User: A loop histidine stands out in this site, met by both a strand and a helix of the binder. The target is a metallo-beta-lactamase domain-containing protein, or possibly one domain of it, from Candidatus Altiarchaeales archaeon HGW-Altiarchaeales-2.

Target: MEVLKPSANYAIGNLKFRTSIAHKHGVETYGIIFDFNVKISFMVDTNFFPELIDSYDGSEILIINLVMYKGKENISHLCVDDAAKILSEIKPKKCIITHFGRTMLKADPDKVAEKLSEETGVEVIAAEDGMILNLDEFDAGDKDRQMKFNF

Starting 80-residue minibinder: QPKSLYIVQRYILTRDKKTNSYTLEKLAPTLEYLSSSPPRVPRIRDDGDKVEIYLITFPTRRRRGGGDDDDLEEALRRRQ

This is the structural model for those sequences.
Amino acid sequence: MEVLKPSANYAIGNLKFRTSIAHKHGVETYGIIFDFNVKISFMVDTNFFPELIDSYDGSEILIINLVMYKGKENISHLCVDDAAKILSEIKPKKCIITHFGRTMLKADPDKVAEKLSEETGVEVIAAEDGMILNLDEFDAGDKDRQMKFNF
Amino acid sequence: QPKSLYIVQRYILTRDKKTNSYTLEKLAPTLEYLSSSPPRVPRIRDDGDKVEIYLITFPTRRRRGGGDDDDLEEALRRRQ
């Protein structure tokens, strides 16, 4: 098992991926970015900081750990307003929000996803445990690209 | 040595050979009690058609008065 570092490229057989810039969280963490025929990025636990956007630039499918509904001092997690900023800048084709804390659950993650979609123009889906998503489905106006595994 | 509680997010990324497309399954996260330095290596297993992705996150535990991941731990019991 290889020890990963932030901002680095990796290959395991035909599987290529890279790590994001080091996140701002209470412990060392970073995201995972898969450069397949579609760029799929996992933005895990972090506080917001502007360099986060550059690290995930070009993401087509963006999975975001959206723990907090509103920001709170002493908690190193994205809130809904942070997600709106990230999505407005990156403009992925699809965003999946997940890893909800209590305040997100109270606010109804499906309604938050709808709000984010309206504010950003990005298709936002709130994930649930056991959910299966087809990541290559696009709106009718998007011409098909043949998607292939390239590990 | 003190142990830390980790939340492990789990995903399966599968190639659909019929359409040459990707599907993502989000599994229920697990709680893992680790007695050493937390692993920073996501467990990525390539089983031909599947890429299993395990992302270790960390509920930060604060002493008295600290803002922490209490909301996340409670939510984990409810939805995740």

How do they fit together?

Advisor: Every structure and binding outcome here is a prediction, with no measured affinity behind it. The histidine is the target's H99. The binder's second strand pairs with the target's backbone along G130 to L135, its sheet covers a hydrophobic patch, and its helix lies near F100 to L105. Each step mutates the working design, the best so far, and is compared with it.

User: What do A28H and V41N, both in binder loops, do?

Advisor: They are predicted to be tolerated, ranking about level with the start. H28 rests against the target's D129 as alanine does. N41 adds a backbone hydrogen bond to the target's Y30, where valine has no lasting contact, while the binder's R79 leaves L105. Neither mutation is kept.

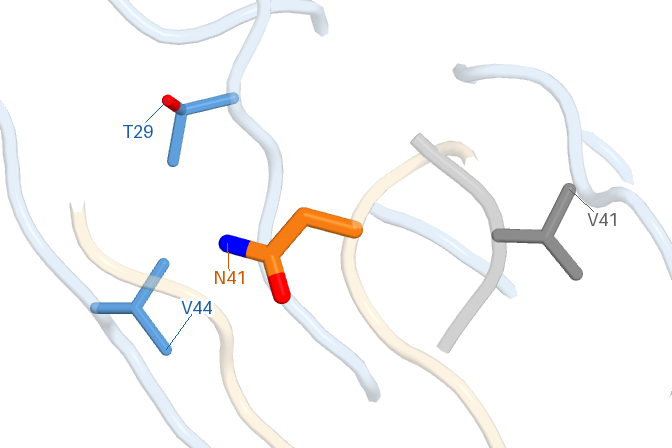
V41N near the target's T29 and V44, with the old side chain gray, the new one orange and target residues blue. The close-ups each come from a single predicted structure, whose polar contacts are dashed; the text follows the consensus of the predictions, so the two can differ.

User: And Y11W, in the first strand?

Advisor: It ranks higher and becomes the working design. Tyrosine lies against the target's F42; tryptophan keeps that contact and also reaches I63, I96 and A127. Its larger ring probably fills this hydrophobic patch more completely.

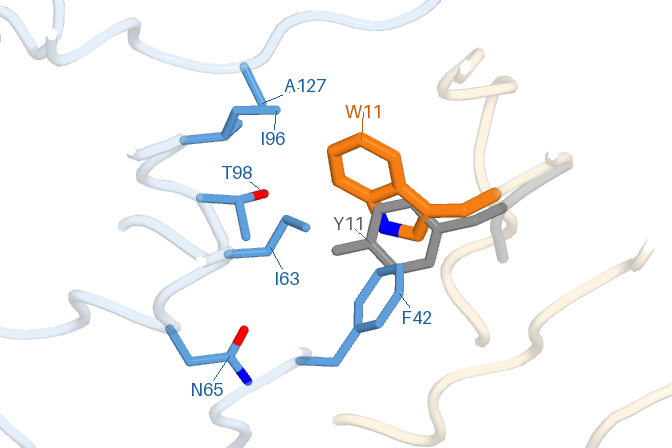
Y11W among the target's F42, I63, I96 and A127.

User: What about E25R with L27F, in the second strand?

Advisor: The pair is predicted to boost binding and joins Y11W in the working design. R25 lies on the target's I132, as glutamate does, and F27 grazes G130 as well as the D129 that leucine brushes. The binder shifts: its Q9 hydrogen-bonds to N65 and meets H99, and its W11 trades I96 and A127 for T98. Added positive charge may suit this acidic stretch of the target, but neither mutation can be credited alone.

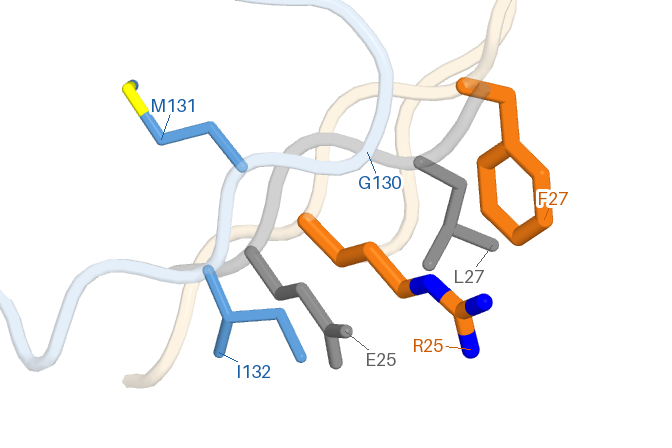
E25R and L27F beside the target's G130, M131 and I132.

User: How does F27E fare with the loop mutation R40K?

Advisor: That combination ranks lower and is dropped. Where arginine only skims the target's L4 and I32, K40 engages H25 and V27 to T29 and forms a salt bridge with D45. However, the binder moves and its Q9 loses N65. E27 also puts negative charge near the target's D129, a possible cost.

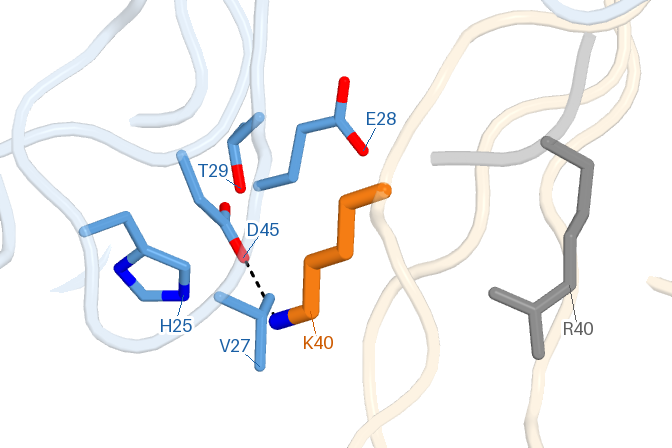
R40K with the target's H25, V27, E28, T29 and D45.

User: What happens with L72Y, in the helix?

Advisor: It is predicted to diminish binding sharply. Leucine only brushes the target's V67 and G101, whereas tyrosine presses against V67 and H99. The binder shifts, losing the hydrogen bonds from its Q9 to N65 and its Y22 to N37. The ring may need more room than this spot offers, and L72 stays.

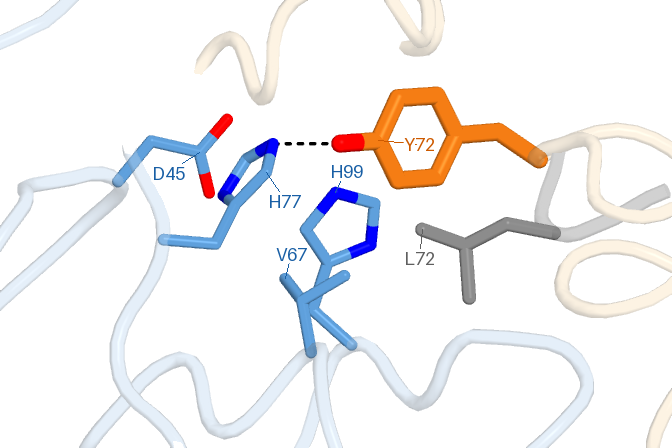
L72Y near the target's V67, H77 and H99.

User: And P29Y, in the loop after the second strand?

Advisor: This ranks far lower. Proline grazes the target's D129, and tyrosine adds only glancing contact with T98 and H99. In the altered pose, the binder's Q9 loses N65 and H99, and its W11 loses T98. Proline's rigidity may help shape the loop, and it is retained.

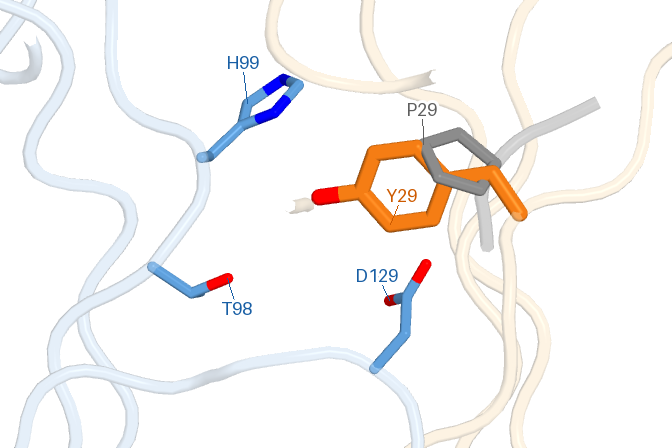
P29Y beside the target's T98, H99 and D129.

User: What does V41F do?

Advisor: The mutation is predicted to be very damaging and is discarded. In the working design, valine sits against the target's E2 and L4; phenylalanine instead skims E28 and Y30 as the binder repositions. Bulk seems a poor fit. The smaller asparagine is tolerated, though only in the starting design, where valine has no such contacts.

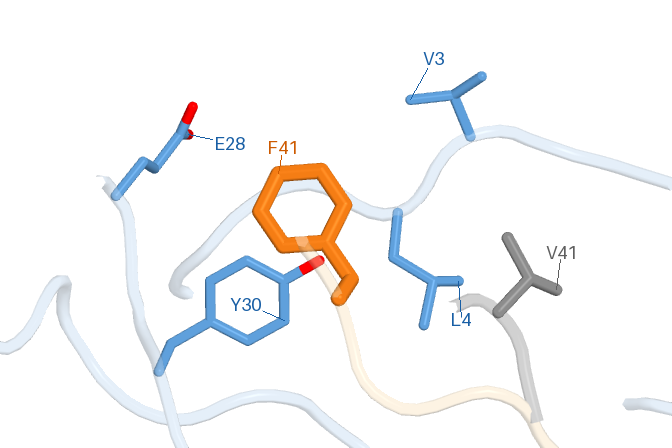
V41F near the target's V3, L4, E28 and Y30.

User: How about L72V and R79F together in the helix?

Advisor: They rank much lower and are left out. R79 lies against the target's F100 and E128 and hydrogen-bonds to the backbone of A127, a bond phenylalanine's side chain cannot make. Neither F79 nor V72 holds a lasting contact, and the pose changes. Either could be responsible.

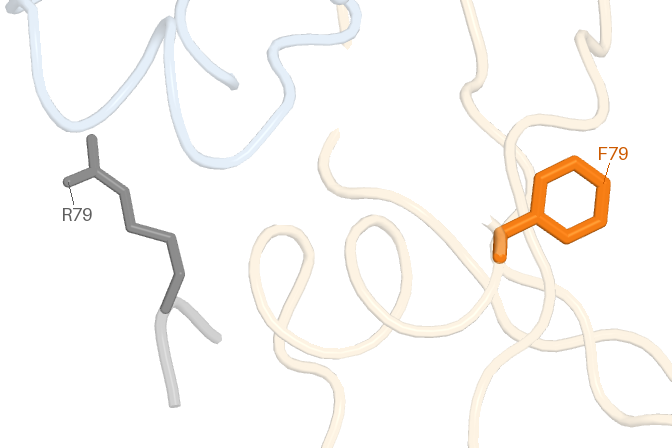
R79F, with no target residue close enough to be shown.

User: And F27P with R79H?

Advisor: Predicted binding is greatly diminished, so neither stays. H79 touches the target's F100 and L105 but lacks arginine's contacts with A127 and E128. P27 grazes D129 and G130 much as phenylalanine does, although proline could distort the pairing strand. The binder shifts, and the two effects cannot be separated.

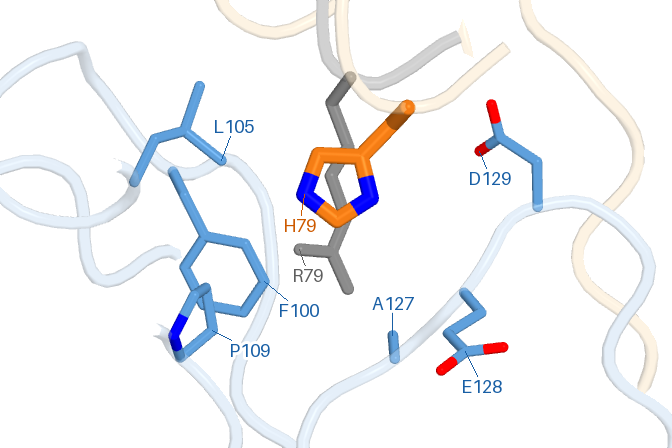
R79H near the target's F100, L105, A127 and E128.

User: What comes of S37I, in a loop, with Y54F, in the fifth strand?

Advisor: This step ranks far below the working design, which stands. S37 touches the target's V27 and hydrogen-bonds to the E28 backbone, while Y54 rests on L15 and F36. Both replacements lose their hold in a shifted pose. Each removes a hydroxyl, but which matters is unresolved.

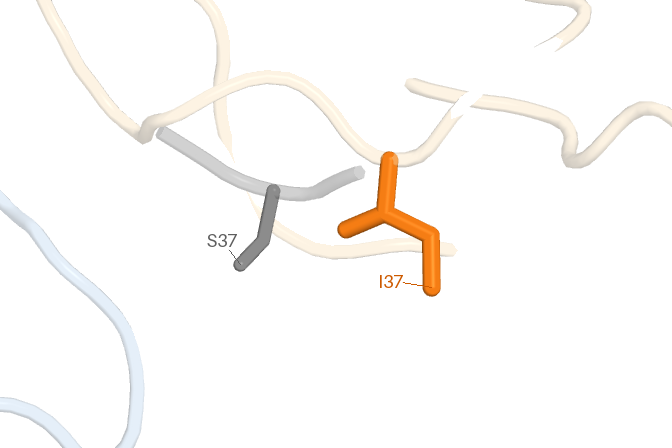
S37I, with no target residue near enough to appear.

User: What about R79E alone?

Advisor: It is predicted to be damaging and is not kept. Glutamate merely brushes the target's D129, giving up F100, E128 and the hydrogen bond to A127. With this mutation isolated, arginine's reach and positive charge look well suited to the acidic loop, consistent with the phenylalanine and histidine variants.

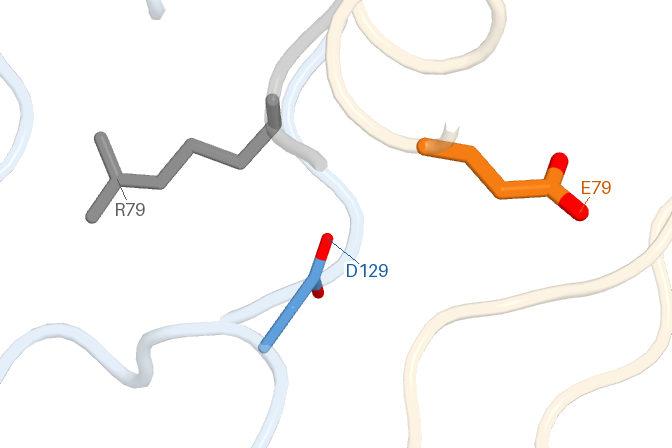
R79E beside the target's D129.

User: How do T23H and K26S, in the second strand, turn out?

Advisor: They rank far lower and are set aside. T23 only skims the target's I132 to N134, but K26 lies against A127, forms a salt bridge with D129 and pairs its backbone with G130 and M131. Serine is too short and uncharged to replace that bridge. The variant has no reliably predicted placement, so its contacts cannot explain the result.

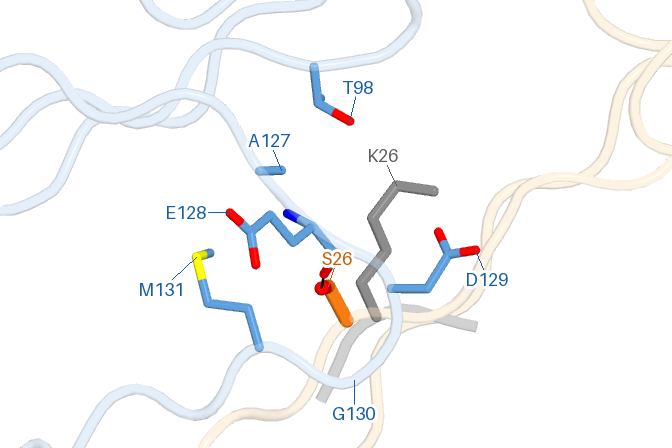
K26S near the target's A127, D129, G130 and M131.

User: And K26L by itself?

Advisor: Leucine is predicted to diminish binding strongly. Its backbone still pairs with the target's G130 and M131, but the A127 contact and D129 salt bridge disappear, and the binder moves. Strand pairing alone appears insufficient, so lysine remains.

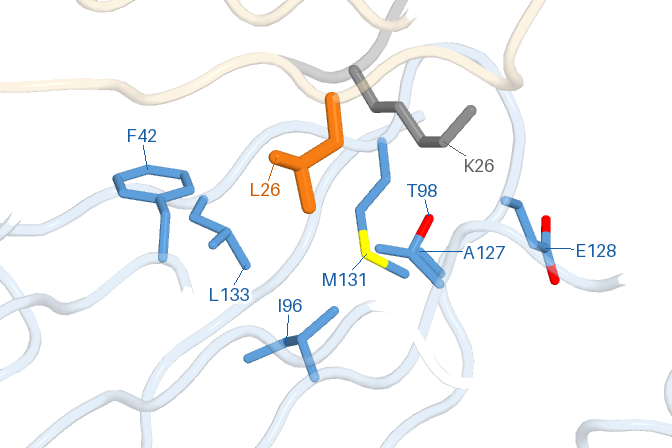
K26L near the target's I96, T98, A127 and M131.

User: What does K26E do with I44G, in the fourth strand?

Advisor: Together they are predicted to be severely damaging and are dropped. Glutamate could repel the target's D129, while glycine removes the side chain that covers I12 and L15. No dependable pose emerges, so both explanations are tentative.

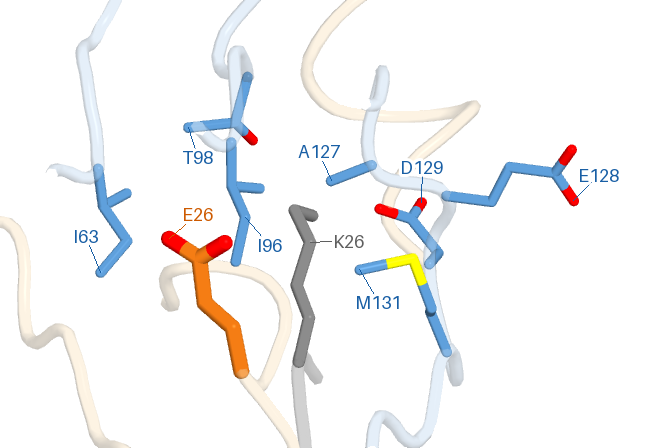
K26E overlaid on the working design's pose, near the target's A127, E128, D129 and M131.

User: And K26F with R43E, also in the fourth strand?

Advisor: The pair ranks lower and is not adopted. F26 keeps the backbone pairing and nestles against the target's I96, T98, A127 and M131, but loses the salt bridge. As the binder shifts, its W11 leaves I63 and T98. Position 43 has no lasting contact either way. Hydrophobic packing may partly compensate for the missing lysine, though R43E clouds the comparison.

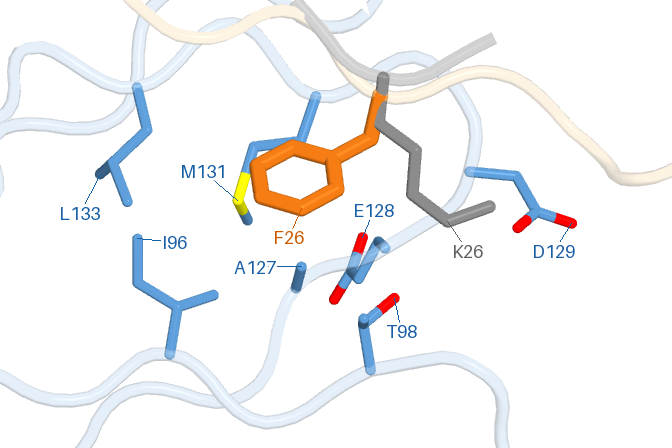
K26F among the target's I96, T98, A127 and M131.

User: How does I56A, in the fifth strand, fare with D71G, in the helix?

Advisor: The result ranks much lower, leaving the working design unchanged. Alanine loses isoleucine's packing against the target's F34 and F42. Glycine only grazes R102, where aspartate offers contact and opposite charge, and may also loosen the helix. The pose shifts, and either loss could contribute.

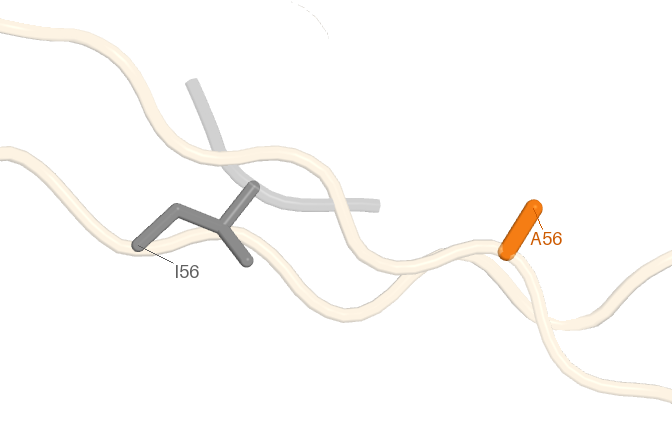
I56A, with no target residue within drawing range.

User: Which design is best overall?

Advisor: The one carrying Y11W, E25R and L27F. It ranks far higher than the start, with a confidently predicted interface.

Final sequence: QPKSLYIVQRWILTRDKKTNSYTLRKFAPTLEYLSSSPPRVPRIRDDGDKVEIYLITFPTRRRRGGGDDDDLEEALRRRQ

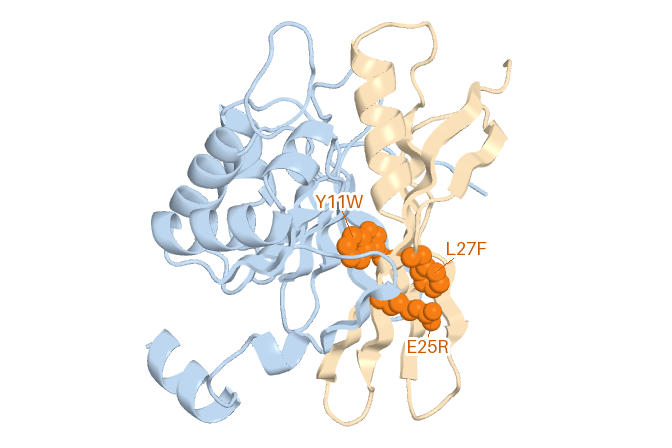
The final complex, with the target pale blue, the binder pale orange and the side chains that differ from the start as orange spheres.

User: What does this target want from a binder?

Advisor: The predictions favor a strand paired with the target's G130 to L135 through binder positions 22, 24 and 26, with lysine at 26 reaching D129. They favor tryptophan at 11 over the target's F42 and I63, and arginine at 79 against F100, A127 and E128. R25 and F27 are supported as a pair.

The binder's L13, Y22, L24, I44, Y54, I56 and F58 cover the target's hydrophobic face, while its Q9 hydrogen-bonds to N65 and H99. None of these is tested alone. Q9's bond to N65 vanishes in many lower-ranking variants, but also in the higher-ranking Y11W step, so it is no guide by itself.

The predictions argue against removing the positive charges at 26 and 79, placing acids near the target's E128 and D129, and putting aromatic rings at 29, 41 or 72. New local contacts often come with a displaced binder and losses elsewhere, so a mutation is best judged across the whole interface.